The starting design is a 67-residue minibinder whose two helices and connecting loop lie against a DUF4304 domain-containing protein from a Clostridiales bacterium.

Target: MENSNDELEIEREMKTLFAYFIERGFSYRYFYEKGGDSSCVYIYRFQRGKDFFDLREVSGGDELNFVVYANGNYQFPSLKYLYKKEFKKFSVKHLFKKPTAQEKREFFAVLLKEETKKENFFGIKL

Starting binder: MSKREEFEEALEEIKKDFFKFLRTFGFGSPPFNFSSSSSSGLSSEDLRKLYRQFRKTRIKNYLESLK

This is the structural model for those sequences.
């Protein structure tokens, strides 16, 4: 599978969307794994030292998943519960046209940037 | 709907979300390599541990969303 131009464009876009984290020493990494149902899982990882967070995307899936590893612990925060109003607006905006994968990633980046205004980012001191 | 009924609905949604999450779980990579033994899949014990961690986080987020 060719991973050249598309991967480089996605990397550029993800680094732009998550520039706040890049500027604070997080490194971006893209890779994939087989999922629990043997599908491919695409992982957009931002890592600083032992701490990281992932956006995880299943090929053909409807949602991104969010995972954090901080202070030796895994966390599975629900942005849907934390940002109910924003998720409702996003759903209404896409009632008649499914969001693209990039639109979903942009949406998560906006929410995660808002999360950085809190004292810590799921246990990661920024 | 009562607060108890709303919480029970949230618990069912969290359970459904866990099965969706399992599709995105990578068996051989950090942070999800819970077992030293197997590249062939998660044991029942590993699945129970994963669900407990998932549910704990999601219940916390639900309760925070009520404030």
């Amino acid at each position: 599978m060719e991973n050249s131009n598309d991967e480089l464009e996605i990397e550029r876009e993800m680094k732009t969307l998550f520039a706040y984290f890049i500027e604070r020493g997080f490194s971006y990494r893209y890779f994939y794994e087989k999922g629990g149902d043997s599908s491919c899982v695409y992982i957009y990882r931002f890592q600083r030292g032992k701490d990281f967070f992932d956006l995880r995307e299943v090929s053909g899936g409807d949602e991104l998943n969010f995972v954090v590893y901080a202070n030796g612990n895994y966390q599975f925060p629900s942005l849907k519960y934390l940002y109910k109003k924003e998720f409702k607006k996003f759903s209404v905006k896409h009632l008649f046209k499914k969001p693209t994968a990039q639109e979903k990633r942009e949406f998560f980046a906006v929410l995660l940037k808002e999360e950085t205004k809190k004292e810590n980012f799921f246990g990661i001191k920024l | 709907m009562s607060k108890r009924e709303e919480f029970e609905e949230a618990l069912e949604e969290i359970k459904k979300d866990f099965f969706k999450f399992l599709r995105t779980f990578g068996f051989g990579s950090p942070p999800f390599n819970f077992s030293s033994s197997s590249s062939s899949g998660l044991s029942s014990e590993d699945l129970r541990k994963l669900y407990r961690q998932f549910r704990k986080t999601r219940i916390k987020n639900y309760l925070e969303s009520l404030k």

The binder's first helix forms salt bridges with target K80 and E63, its loop reaches target E33 and Y74, and its second helix runs along target F76 to L82. All structures and outcomes here come from computational prediction of the interface, not from measurement. Each trial mutates the baseline, the best binder so far.

## Trial 1

In the first helix, D17 forms a salt bridge with target K80, and R23 rests against target D37. What do D17->F and R23->V do?

Prediction: Predicted affinity decreases sharply, and the binder cannot be placed reliably. Removing charges that complement the target is a plausible cause.

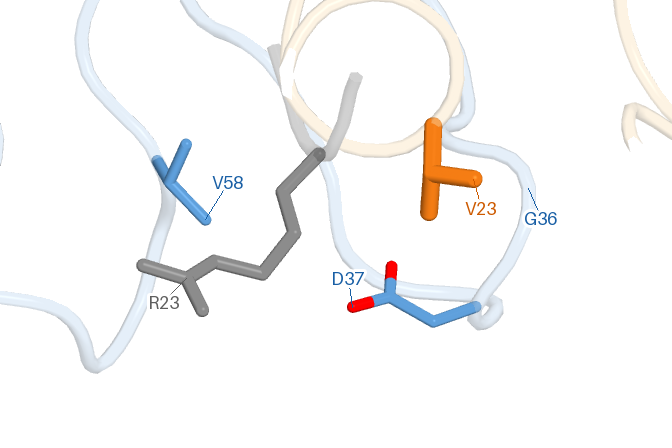
R23->V near target G36, D37 and V58, with the old side chain gray, the new one orange and target residues blue. In every panel, a dashed line is a polar contact in that particular model; the text counts only contacts that most of the models share.

## Trial 2

Binder R23 contacts target D37, while loop residue P30 grazes target R45 and F52. How do R23->D and P30->S fare?

Prediction: The pair is computed to be unfavorable, leaving the binding geometry uncertain. Aspartate may repel target D37, and serine may loosen the loop.

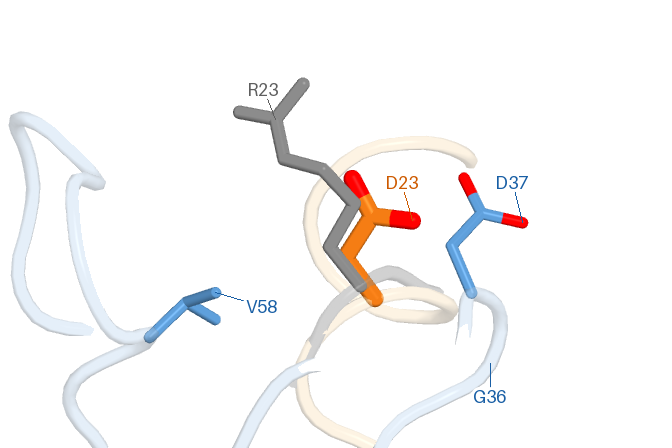
R23->D beside target G36, D37 and V58.

## Trial 3

Loop residue S29 hydrogen-bonds to target E33, and F54 in the second helix meets target F76. What follows from S29->N and F54->N?

Prediction: They are predicted to weaken binding greatly, and no dependable pose emerges. Asparagine at 54 probably covers the target's aromatic ring poorly.

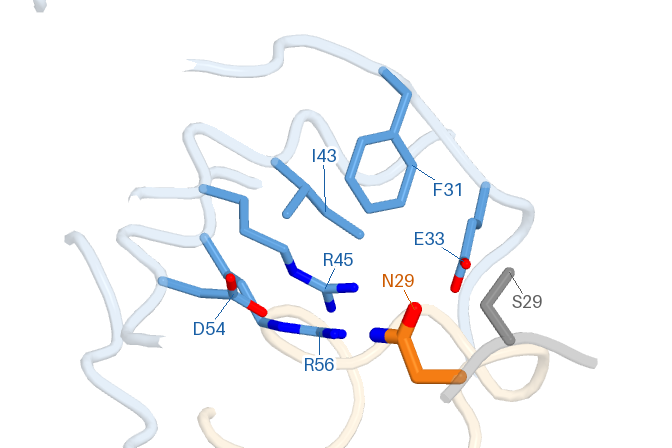
S29->N, overlaid on the baseline pose, near target E33, R45 and R56.

## Trial 4

First-helix T24 touches target V58 and hydrogen-bonds to target N65. Second-helix N61 bonds to the backbone of target S78 and contacts target P77, Y81 and L82. What about T24->S with N61->D?

Prediction: Predicted affinity decreases, with no clear placement. The loss of threonine's methyl group or the added charge could be responsible.

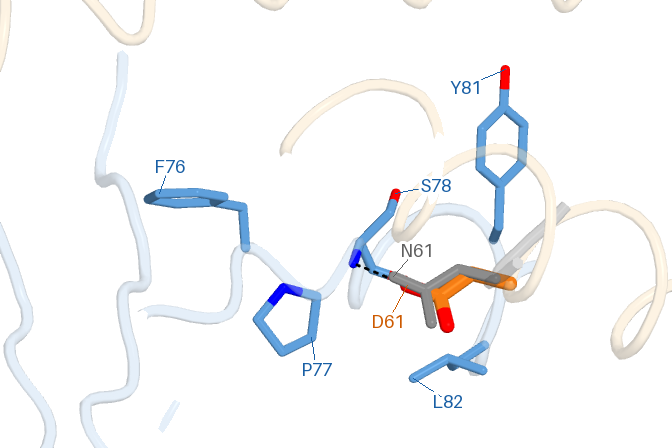
N61->D among target P77, S78, Y81 and L82.

## Trial 5

Loop residue F27 lies against target G36, and second-helix Y62 against target Y81. How do F27->R and Y62->F compare with the baseline?

Prediction: Predicted affinity is about the same, so neither is kept. R27 only brushes target E33 and K34. F62 still meets target Y81, suggesting that the binder's hydroxyl is dispensable.

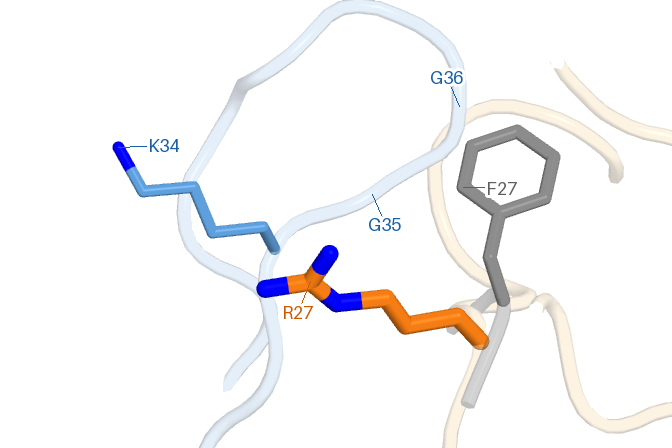
F27->R near target K34, G35 and G36.

## Trial 6

Binder T24 contacts target V58 and N65, and binder N61 holds the backbone of target S78. What happens with T24->Y and N61->Q?

Prediction: This combination is predicted to weaken binding, and its contacts are uncertain. Either larger side chain may fit poorly where a shorter one makes a hydrogen bond.

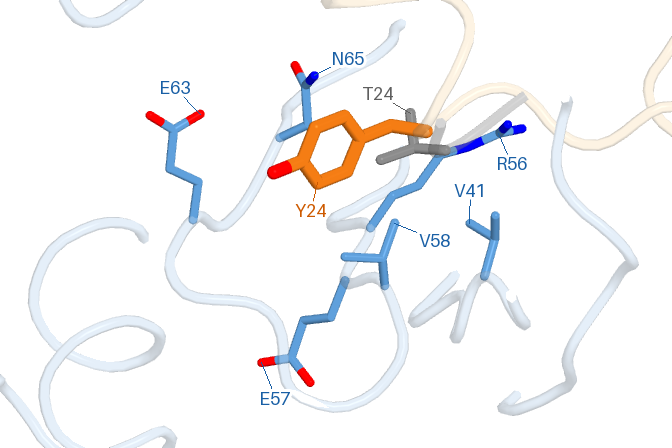
T24->Y near target V41, R56, V58 and N65.

## Trial 7

Loop residue F34 has no consistent partner, while binder Y62 leans on target Y81. Do F34->L and Y62->W matter?

Prediction: They are computed to be roughly neutral, and the baseline stays. W62 keeps the contact with target Y81, which appears to accept various aromatic partners.

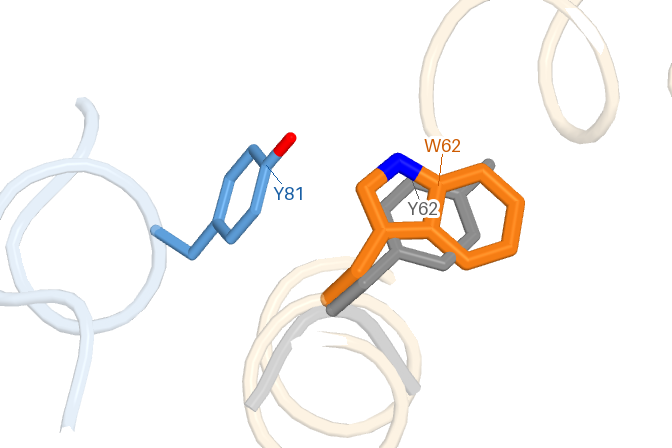
Y62->W beside target Y81.

## Trial 8

Loop residue F25 shares a backbone hydrogen bond with target G36, and second-helix T57 touches target F76 and P77. What do F25->L and T57->A do?

Prediction: Predicted affinity increases, and both enter the baseline. L25 only skims the target, while A57 still contacts target F76. Binder F21, T24 and R58 gain packing against target Y74, V41 and F76, respectively, although some other contacts disappear. Smaller side chains may let their neighbors settle closer.

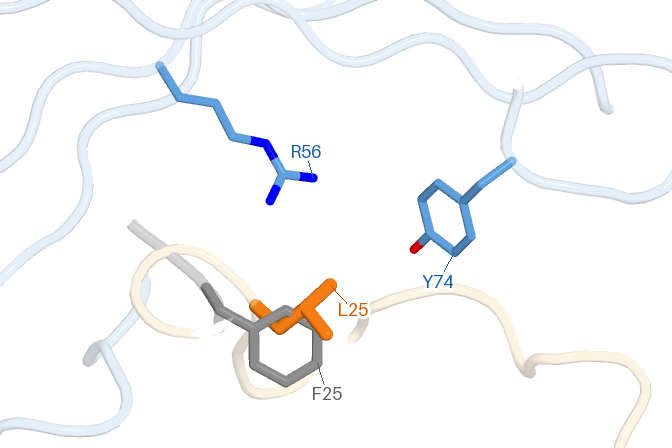
F25->L near target R56 and Y74.

## Trial 9

Binder F27 now grazes target E33 and K34, and binder F54 sits against target F76. How do F27->L and F54->I fare?

Prediction: The pair is computed to be strongly unfavorable, with no trustworthy pose. Both remain hydrophobic, so shape probably matters, perhaps the flat ring at 54.

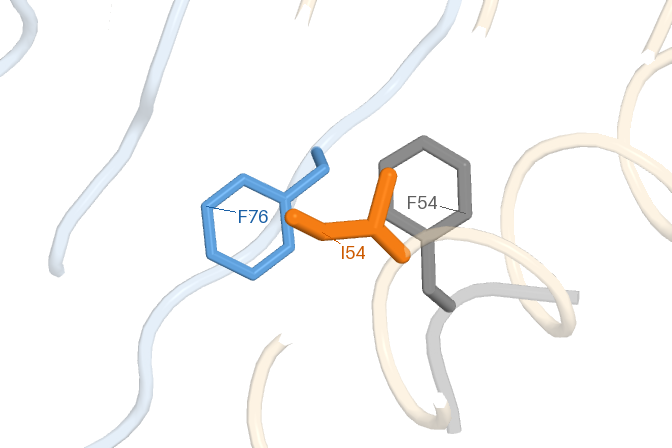
F54->I beside target F76.

## Trial 10

Binder F54 contacts target F76. Nearby, binder R58 lies along target F76 to S78, hydrogen-bonding to their backbone. What follows from F54->R and R58->I?

Prediction: Predicted affinity decreases steeply, and the binder's position is unresolved. Isoleucine cannot make arginine's side-chain hydrogen bonds, and a charge at 54 may suit target F76 poorly.

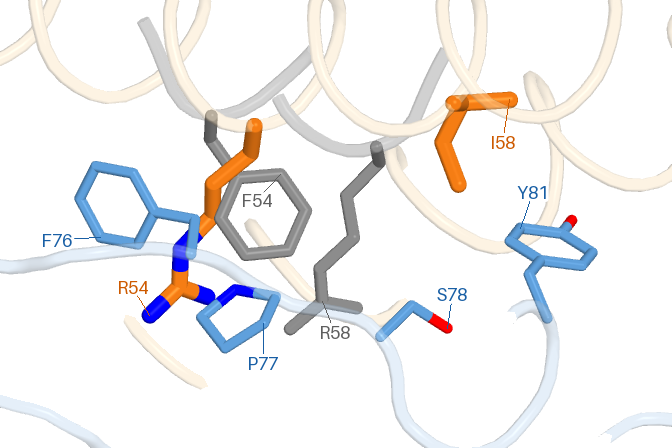
R58->I and F54->R, overlaid on the baseline pose, near target F76, P77, S78 and Y81.

## Trial 11

In the loop, G28 and S29 lightly touch target E33, and S29 also brushes target Y74. What about G28->S with S29->D?

Prediction: Together they are predicted to strengthen binding, and both are carried forward. S28 packs against target F31 and hydrogen-bonds with target E33 and R45. D29 forms salt bridges with target R45 and R56. These gains apparently outweigh its closeness to the like-charged target D54.

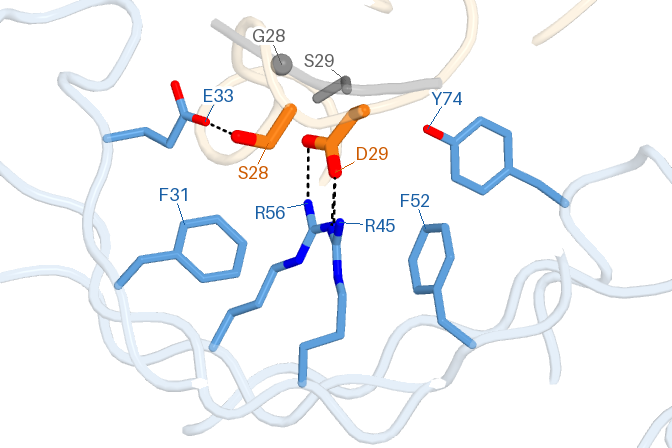
G28->S and S29->D among target F31, E33, R45 and R56.

## Trial 12

First-helix E13 pairs with target K80, and binder R58 bonds to the backbone of target F76 and P77. What do E13->Q and R58->M do?

Prediction: They are computed to be highly unfavorable, and no reliable arrangement appears. Losing the salt bridge, the backbone hydrogen bonds or both could explain this.

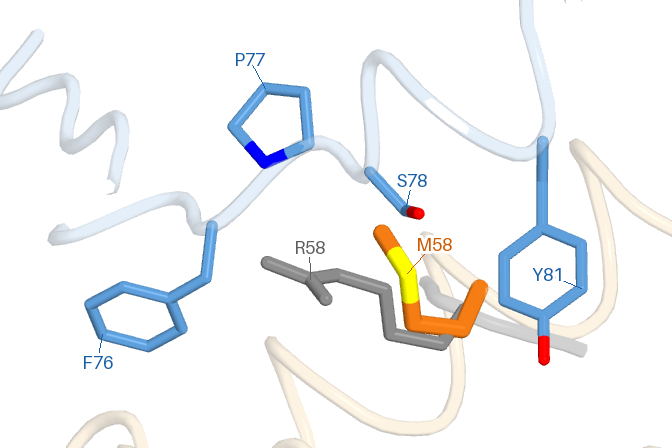
R58->M near target F76, P77, S78 and Y81.

## Trial 13

First-helix K20 forms a salt bridge with target E63, while binder R58 holds the target backbone. What if K20->V accompanies R58->M?

Prediction: Predicted affinity again decreases greatly, without a credible pose. The shared loss of R58 is a likely cause, though each trial also removes a salt bridge.

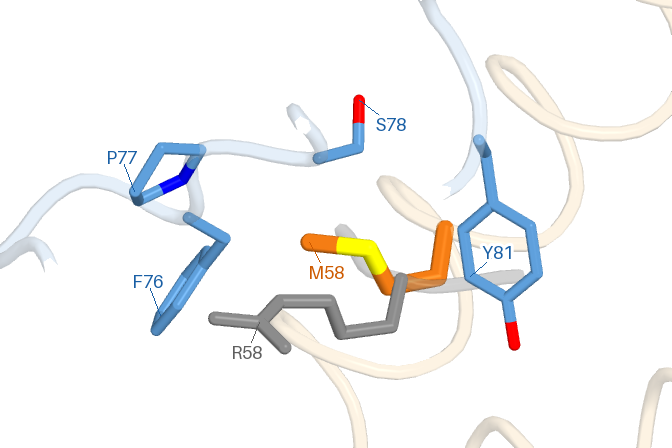
R58->M alongside target F76, P77, S78 and Y81.

## Trial 14

First-helix F21 nestles among target V67, Y74 and F76, and loop residue G26 skims target E33. How do F21->M and G26->N fare?

Prediction: The mutations are predicted to weaken binding. N26 gains a hydrogen bond to target E33, but M21 makes no lasting contact, and binder K20 loses its salt bridge. The ring at 21 probably helps seat the helix.

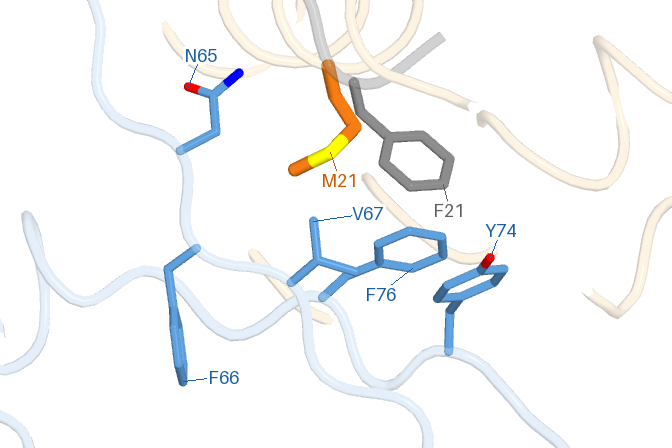
F21->M near target V67, Y74 and F76.

## Trial 15

Binder F27 now makes a backbone hydrogen bond with target E33, while loop residue L25's more distant neighbor F32 lacks a steady partner. What happens with F27->P and F32->L?

Prediction: The pair is computed to be favorable and joins the baseline. P27 rests on target E33, and L32 on target Y74. Binder R23 gains a salt bridge with target D37. Binder D29 trades its bridge to target R45 for a hydrogen bond to target Y74, and now lies near the like-charged target E33. Proline may steady the loop, though leucine's packing could matter as much.

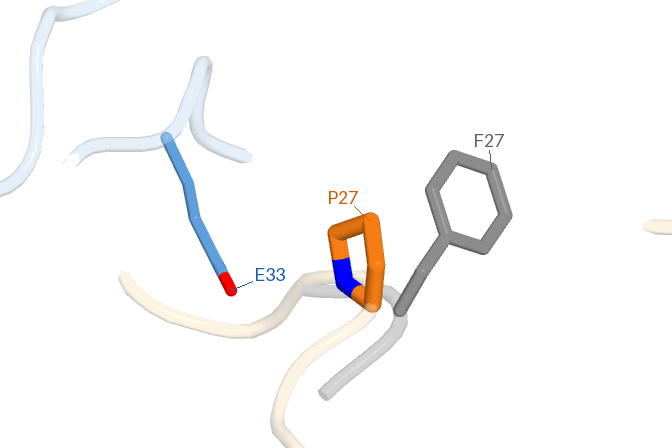
F27->P beside target E33.

## Trial 16

Binder D29 pairs with target R56 and hydrogen-bonds to target Y74, while binder A57 touches target F76. What follows from D29->I and A57->I?

Prediction: Predicted affinity decreases markedly. I29 lies against target R56 and Y74 without those polar bonds, I57 contacts target Q75 and F76, and binder F21 and T24 lose contacts. Lost charge pairing and extra bulk at 57 are both plausible causes.

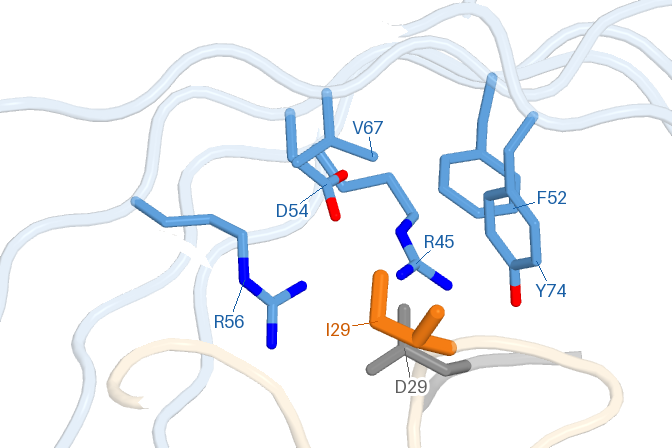
D29->I among target R45, D54, R56 and Y74.

## Trial 17

Binder N61 bonds to the backbone of target S78 and contacts target Y81 and L82. Second-helix E64 grazes target L82. What do N61->D and E64->K do?

Prediction: Predicted affinity barely changes, and the baseline stands. D61 keeps the backbone bond and K64 remains peripheral, which may explain the tolerance.

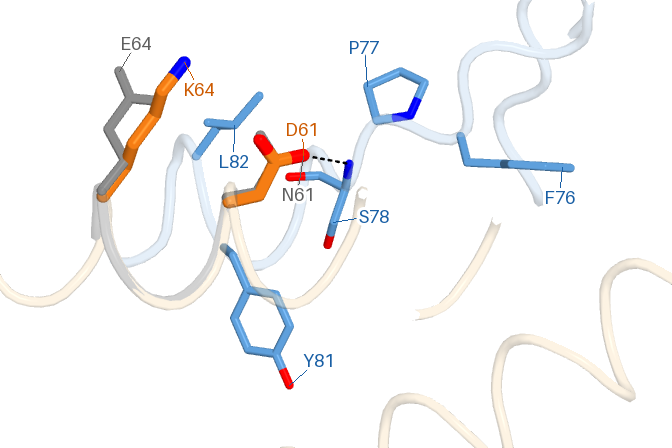
N61->D and E64->K near target S78, Y81 and L82.

## Trial 18

First-helix E12 has no regular target contact, whereas binder N61 meets target S78, Y81 and L82. How does E12->K fare with N61->D?

Prediction: The pair is computed to be about neutral and is not kept. D61 retains those partners, and K12 seems too far from the target for its charge to matter.

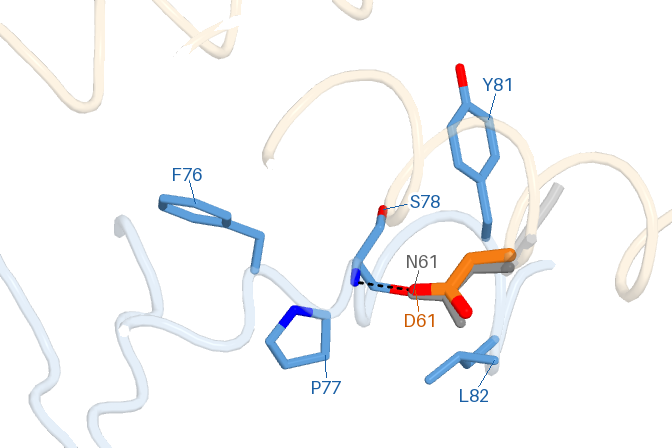
N61->D beside target S78, Y81 and L82.

## Trial 19

First-helix K16 also lacks a stable partner, while binder N61 holds target S78. What about K16->Q with N61->D?

Prediction: Predicted affinity is essentially unchanged, so the baseline remains. Q16 stays uninvolved, and D61 preserves asparagine's contacts. This repeated tolerance points toward T24->S as the cost in trial 4, although that baseline differs.

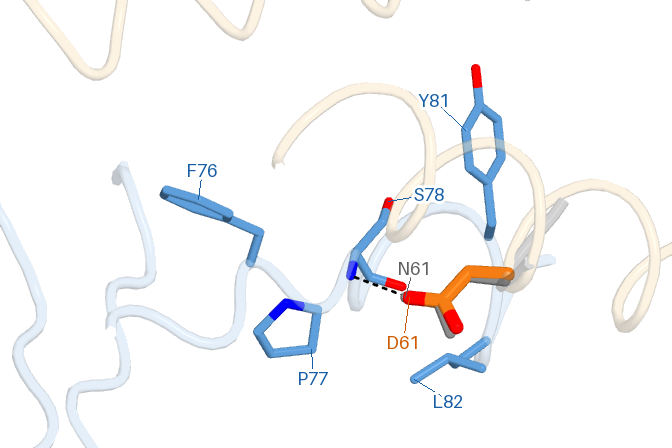
N61->D with target S78, Y81 and L82.

## The resulting design

The best design carries F25->L, F27->P, G28->S, S29->D, F32->L and T57->A. Its interface is modelled with confidence, and its predicted affinity is far above that of the start.

Final binder: MSKREEFEEALEEIKKDFFKFLRTLGPSDPPLNFSSSSSSGLSSEDLRKLYRQFRKARIKNYLESLK

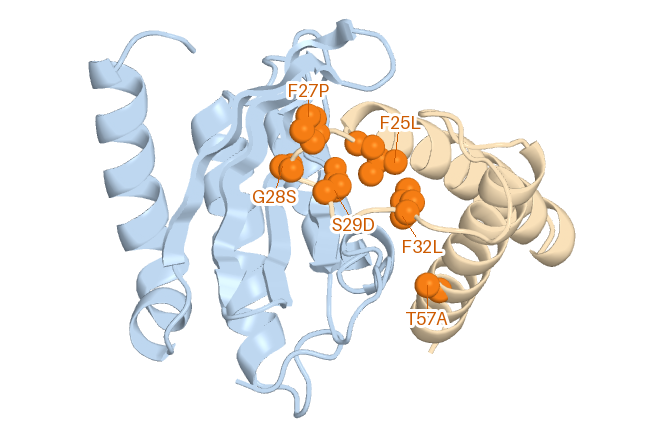
The final complex, with the target pale blue, the binder pale orange and side chains that differ from the start as orange spheres.

Because the mutations come in pairs, preferences at single positions are inferences. The predictions favor aromatic rings at binder 21 and 54 around target F76, a small residue at 57, and arginine at 58 to hydrogen-bond with the target backbone. In the first helix, they favor keeping T24 and the complementary charges of E13, D17, K20 and R23. In the loop, they favor leucines at 25 and 32, proline at 27, serine at 28 toward target E33, and aspartate at 29 toward target R56.

Binder position 62 tolerates other aromatics, 61 accepts aspartate, and 12, 16, 34 and 64 appear permissive. The predictions argue against removing the rings at 21 and 54, replacing R58, or putting hydrophobic side chains where salt bridges form.